# Designing a minibinder against an ABM domain-containing protein

The target is an ABM domain-containing protein from Actinomycetes.

Target sequence: MSAVRSHRYSVADADLEEFLARRASLIATVRERHPGLTRTVLIRLEDGTYTDTWHWEDAGQMGAAFAAIATFAEAPLTMALTKDATAQNGQVVDER

Starting binder: DEEDEEDEEEEFRRALRRYKEYAERYGADPELLREFDRAIEEFRRNGISPRFMAFFLELFLPPQ

Folding the sequences together gives this model.
């Protein structure tokens, strides 16, 4: 059963270009070590904040990746450009 | 202030302890833990505060 992790946060417009570059590099690094990361989607909501959803093959692979995420220097450096980040985990129950 | 900095440092150390325990549960070896220590030093050099690091680490911990 595929799993997801979603963050909600804001990013200042002045930081967006750098944030996107750091995020892309982080994703590439994570995928190399954790091939269970199948898809990422970053969406700007109408209120100007973002949802950032990462899809995983299963919750176990997601958990293993989270246990190692702080070893990637890019992870906190990417998140440092965000404000008011929150997170929630879930699983896909229907996809059409 | 110094008291606020000491509180932030303690908060960070608690989060770090919890996160290392989580990483060890997933089989972290001494090399991975050394990589973690090096990453923490790099974060401090880049001005990442103890408060932000605690927040970051806790964001990735499972609910308890």
């Amino acid at each position: 059963m595929s799993a997801v992790r979603s963050h909600r946060y804001s990013v200042a417009d002045a930081d967006l270009e750098e944030f996107l570059a750091r995020r892309a590099s982080l994703i590439a690094t994570v995928r190399e070590r954790h091939p269970g990361l199948t898809r990422t989607v970053l969406i700007r909501l109408e209120d100007g904040t973002y949802t950032d959803t990462w899809h995983w093959e299963d919750a176990g692979q997601m958990g293993a990746a989270f246990a190692a995420i702080a070893t990637f220097a890019e992870a906190p450096l990417t998140m440092a450009l965000t404000k008011d980040a929150t997170a929630q985990n879930g699983q896909v129950v229907d996809e059409r | 202030d110094e008291e606020d900095e000491e509180d932030e440092e303690e908060e960070f150390r608690r989060a770090l302890r919890r996160y290392k325990e989580y990483a060890e549960r997933y089989g972290a070896d001494p090399e991975l833990l050394r990589e973690f220590d090096r990453a923490i030093e790099e974060f401090r050099r880049n001005g990442i505060s103890p408060r932000f690091m605690a927040f970051f680490l806790e964001l990735f911990l499972p609910p308890q």

Every structure and binding effect described here is computed, not measured.

## 1. L59N

What happens when the binder's Leu59, in helix 3, becomes asparagine?

Prediction: L59N ranks worse than the start, which remains the working design. Asparagine keeps the backbone hydrogen bond to target Arg5, adds hydrogen bonds to Arg5 and His7, and touches Met79 instead of Ala87. Binder Phe60 loses target His7 and binder Ile48 loses target Leu77, so the new bonds may not repay the disturbed packing.

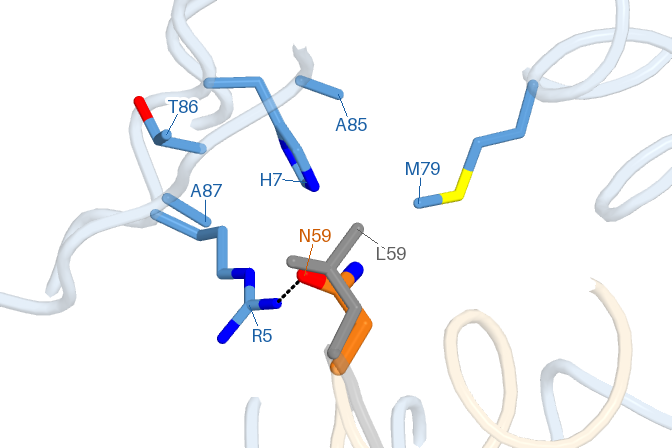
L59N, with the old side chain gray, the new one orange, and target residues including Arg5, His7 and Ala87 blue. Dashes in these pictures mark polar contacts in a single prediction; the text follows the consensus of the predictions, so the two can differ.

## 2. F43Y

How does tyrosine fare in place of binder Phe43, in helix 2?

Prediction: F43Y ranks about the same and is not kept. The ring still rests against target Ala73 and Pro76, and tyrosine adds hydrogen bonds to the backbone of Ala70 and Phe72. These may only offset the cost of taking its hydroxyl out of water.

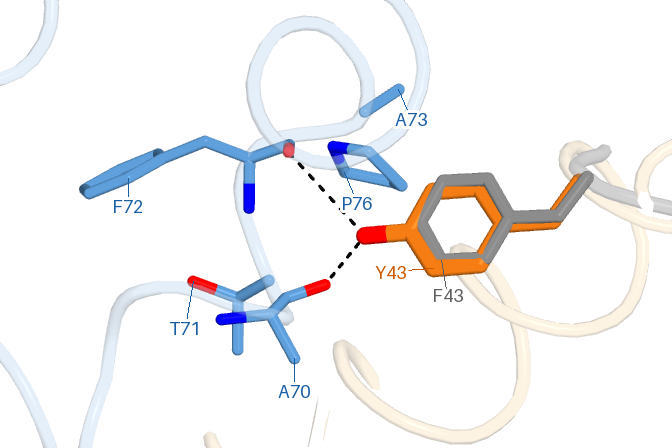
F43Y beside target Ala70, Phe72, Ala73 and Pro76.

## 3. L59K

What does lysine do in place of binder Leu59?

Prediction: L59K is predicted to be severely damaging and is dropped. Leucine touches target Ala87 and bonds through its backbone to Arg5, whereas the mutant cannot be placed reliably. A positive charge near Arg5 may be repelled, but there are no dependable contacts to check.

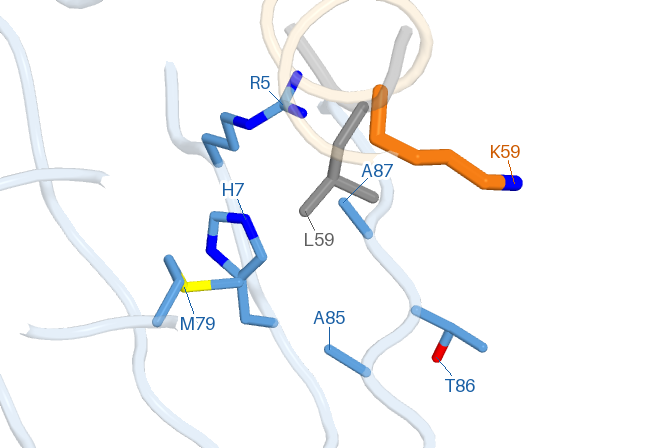
L59K with target Arg5, His7 and Ala87.

## 4. F43M

What if binder Phe43 becomes methionine?

Prediction: F43M is predicted to bind more weakly, so phenylalanine stays. Methionine reaches target Pro76 but loses Ala73, and binder Ile48 leaves target Leu77. A broad ring probably spans this patch better than a narrow, flexible chain.

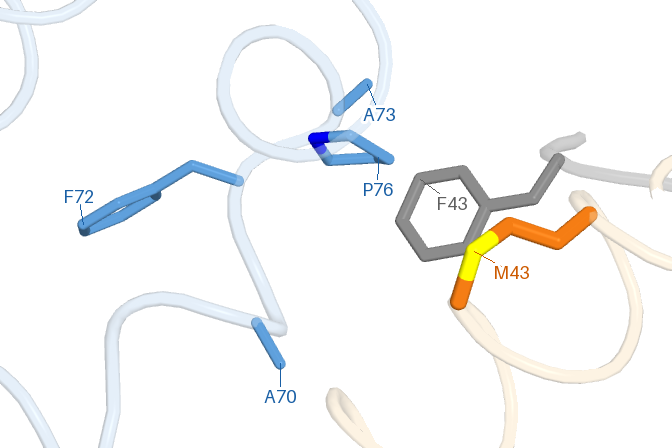
F43M near target Ala73 and Pro76.

## 5. Y19M

How does the binder respond to methionine at Tyr19, in helix 1?

Prediction: Y19M ranks far worse and is discarded. Tyrosine lies against target Ala67 and Ala70 and hydrogen-bonds to the backbone from Phe66 through Ala70. The mutant yields no trustworthy bound arrangement, which suggests that the ring and hydroxyl together act as an anchor.

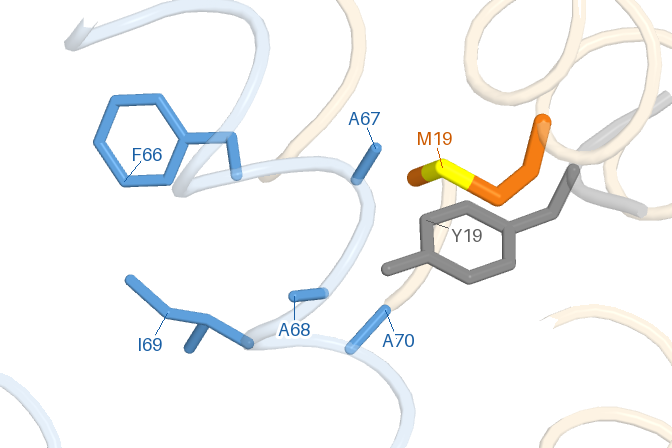
Y19M alongside target Phe66 through Ala70.

## 6. F60M

What follows from replacing binder Phe60, in helix 3, with methionine?

Prediction: F60M is predicted to be advantageous and becomes the working design. Methionine keeps target Phe66 and Ile69 but gives up His7. Binder Met60 and Leu61 gain backbone hydrogen bonds to target Arg5, while binder Pro63 takes over target Ala87 from Leu59. The flexible side chain may let the binder's tail settle along the target's strands.

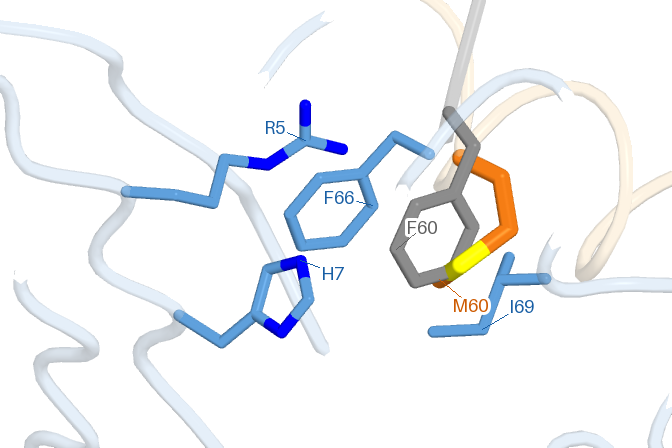
F60M among target Arg5, His7, Phe66 and Ile69.

## 7. A28V

What is the effect of valine at Ala28, in the loop after the binder's first helix?

Prediction: A28V is predicted to bind much more weakly than the working design and is rejected. Alanine has no steady contact, whereas valine reaches target Ala67 and Ala68. However, binder Tyr19 loses its hydrogen bonds to the backbone of target Phe66, Ala68 and Ile69. The added bulk seems to displace that anchor.

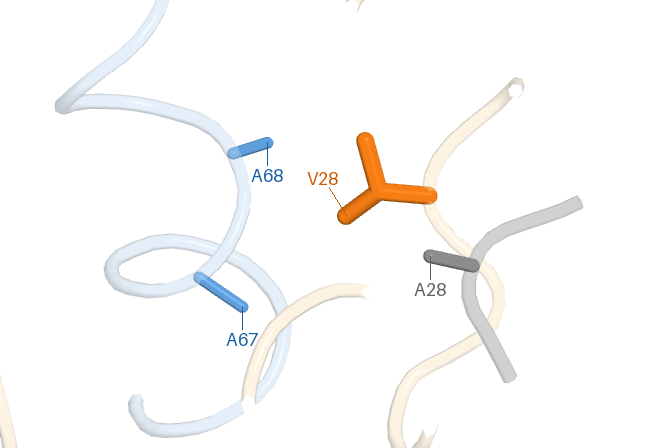
A28V beside target Ala67 and Ala68.

## 8. F56N

How does asparagine compare with binder Phe56, in helix 3?

Prediction: F56N ranks far worse and is set aside. Phenylalanine covers target Ala70, Ala75, Pro76 and Met79, while asparagine touches only Pro76. A small polar amide probably leaves this hydrophobic patch poorly filled.

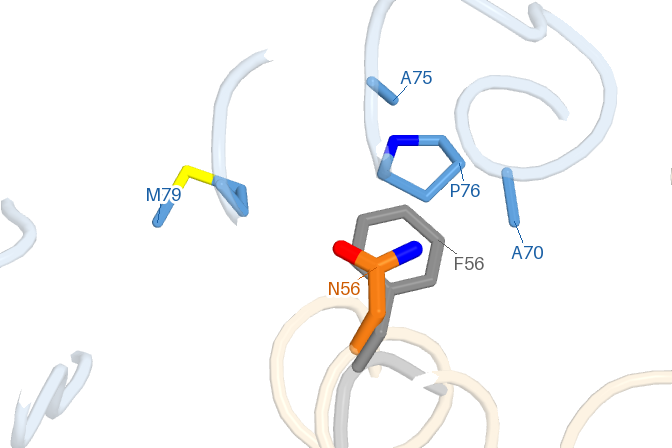
F56N with target Ala70, Ala75, Pro76 and Met79.

## 9. A23L

What if the binder's Ala23, in helix 1, grows to leucine?

Prediction: A23L is predicted to be strongly damaging, so alanine stays. Either residue touches target Ala67, but with leucine, binder Tyr19 loses its contact with Ala67 and its bonds to the backbone of target Ala68 and Ile69. Helix 2 gains some packing, yet, as with A28V, extra bulk appears to unseat Tyr19.

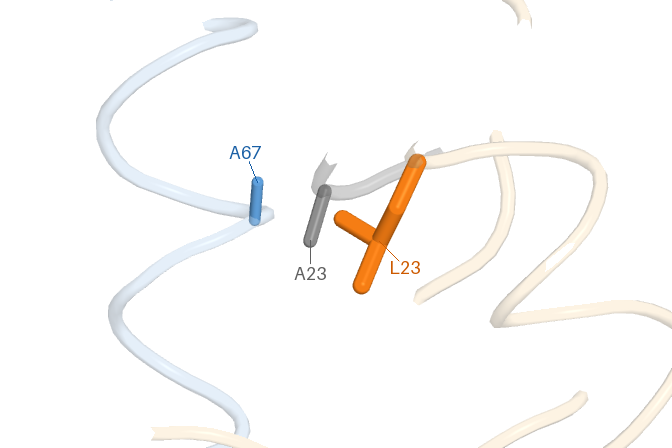
A23L next to target Ala67.

## 10. F43Y

How does tyrosine at binder position 43 fare with Met60 present?

Prediction: F43Y now ranks better and joins F60M in the working design. The ring retains target Ala73 and Pro76 and adds a hydrogen bond to the backbone of Ala70. Binder Glu35 gains a salt bridge to target Arg33, and binder Glu42 and Asn46 meet target Ala73 and Leu77, respectively. The contrast with mutant 2 suggests that a change's value depends on the surrounding sequence.

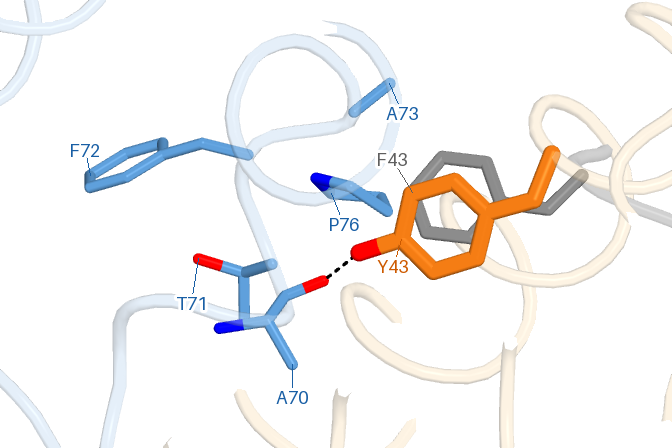
F43Y with target Ala70, Ala73 and Pro76.

## 11. M60D

What does aspartate do in place of binder Met60?

Prediction: M60D is predicted to bind far more weakly and is not adopted. Aspartate forms a salt bridge with target Arg5 and a hydrogen bond to His7, but loses Ile69. The backbone bonds from binder positions 59 and 60 to Arg5 also disappear. Charge pairing apparently cannot replace that hydrophobic and backbone contact.

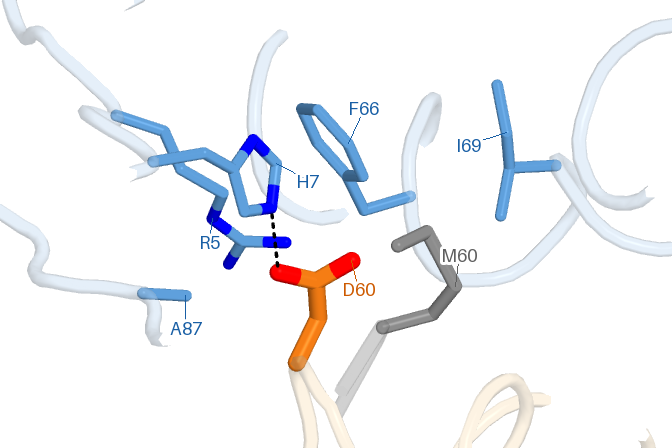
M60D among target Arg5, His7, Phe66 and Ile69.

## 12. F56Y

What happens when binder Phe56 becomes tyrosine?

Prediction: F56Y ranks far worse, leaving the working design unchanged. The ring still meets target Ala70, Ala75, Pro76 and Met79, so its own contacts do not explain the result. Elsewhere, binder Glu35 loses target Arg33 and Thr71, and binder Glu42 loses target Ala73. Burying a hydroxyl without a partner is one possible cost.

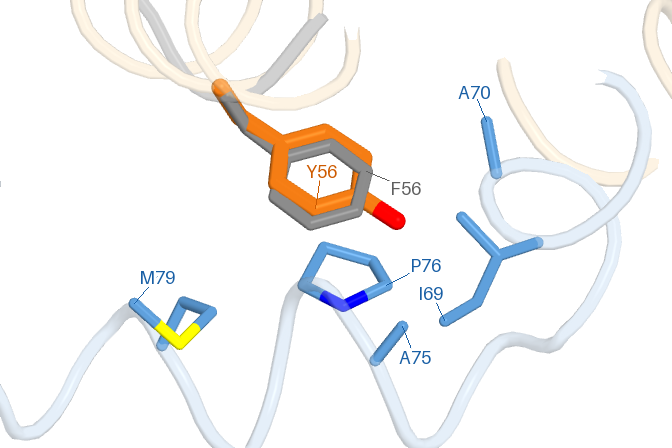
F56Y beside target Ala70, Ala75, Pro76 and Met79.

## 13. F56V

How does valine perform at binder position 56?

Prediction: F56V is predicted to be highly damaging and is dropped. No reliable complex emerges to compare with phenylalanine's contacts. Taken with asparagine and tyrosine, this suggests that the patch around target Pro76 needs a side chain both large and nonpolar.

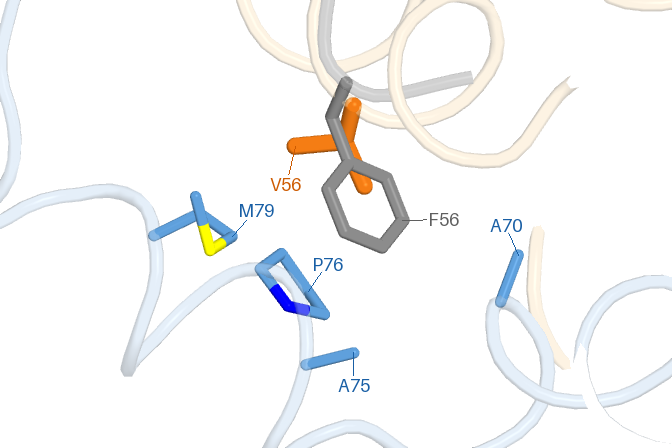
F56V with target Ala70, Ala75, Pro76 and Met79.

## 14. F36L

What comes of exchanging binder Phe36, in helix 2, for leucine?

Prediction: F36L is predicted to bind more tightly and enters the working design. Leucine keeps the contacts with target Ala70 and Thr71. Binder Tyr22 and Ala23 gain packing against target Gly63 and Ala67, respectively, and binder Tyr43 bonds to the backbone of target Phe72. A smaller residue may let its neighbours settle closer, outweighing losses that include binder Glu35's salt bridge.

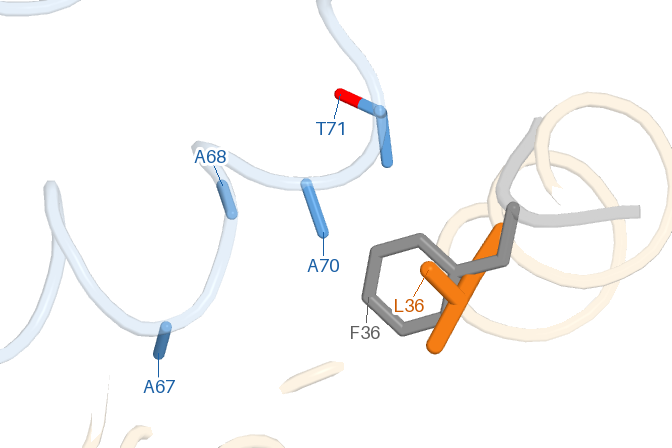
F36L near target Ala70 and Thr71.

## 15. F52W

What if tryptophan replaces binder Phe52, in helix 3?

Prediction: F52W is predicted to be tolerated, ranking about level, and is not carried forward. Either ring lies against target Pro76, Met79 and Ala80, so the larger one finds no new partner. The salt bridge from binder Glu35 to target Arg33 returns without evident benefit.

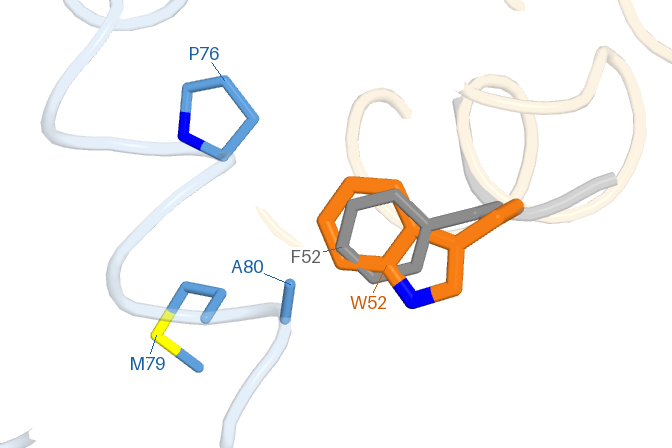
F52W beside target Pro76, Met79 and Ala80.

## 16. L59S

How does serine fare in place of binder Leu59?

Prediction: L59S ranks about the same, and leucine stays. Serine keeps the backbone bond to target Arg5 and trades His7, Ala85 and Thr86 for Met79. Binder Phe55 also gains Met79, while binder Met60 loses its bond to Arg5. Leucine's packing seems dispensable here, although the longer polar residues asparagine and lysine rank worse in the starting sequence.

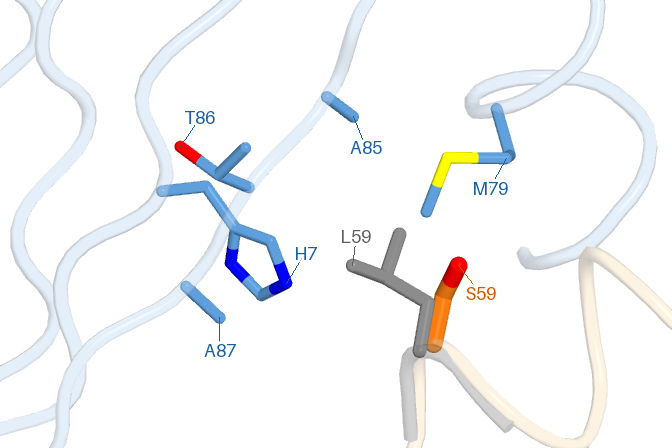
L59S with target His7, Met79, Ala85 and Thr86.

## The final design

The best design carries F36L, F43Y and F60M. It ranks far better than the start, and its interface is predicted with confidence.

Final binder: DEEDEEDEEEEFRRALRRYKEYAERYGADPELLRELDRAIEEYRRNGISPRFMAFFLELMLPPQ

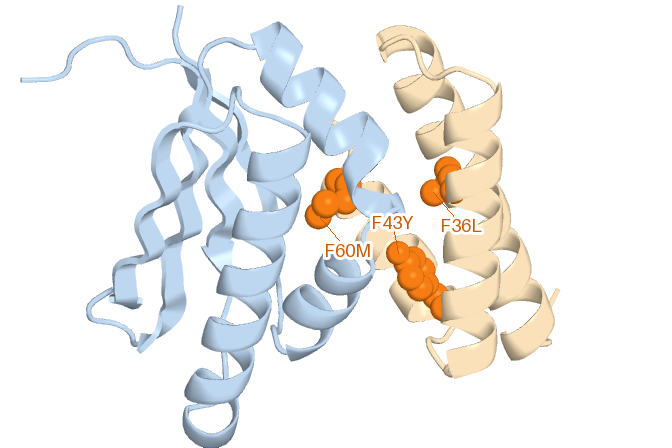
The final complex, with the target pale blue, the binder pale orange and the changed side chains as orange spheres.

## What this target wants

The predictions favor binder tyrosines at 19 and 43, whose hydroxyls can bond to the target backbone from Phe66 to Ala73. They favor phenylalanine at 56 on the hydrophobic patch around target Pro76, and leucine over phenylalanine at 36. At binder position 60 they prefer flexible, nonpolar methionine, with the neighbouring backbone bonded to target Arg5. Binder position 52 accepts tryptophan, and 59 accepts serine.

They disfavor extra bulk at binder positions 23 and 28, methionine at 19 or 43, smaller or more polar residues at 56, asparagine or lysine at 59, and aspartate at 60. A new contact appears to be worth little when it disturbs Tyr19 or sacrifices central hydrophobic packing.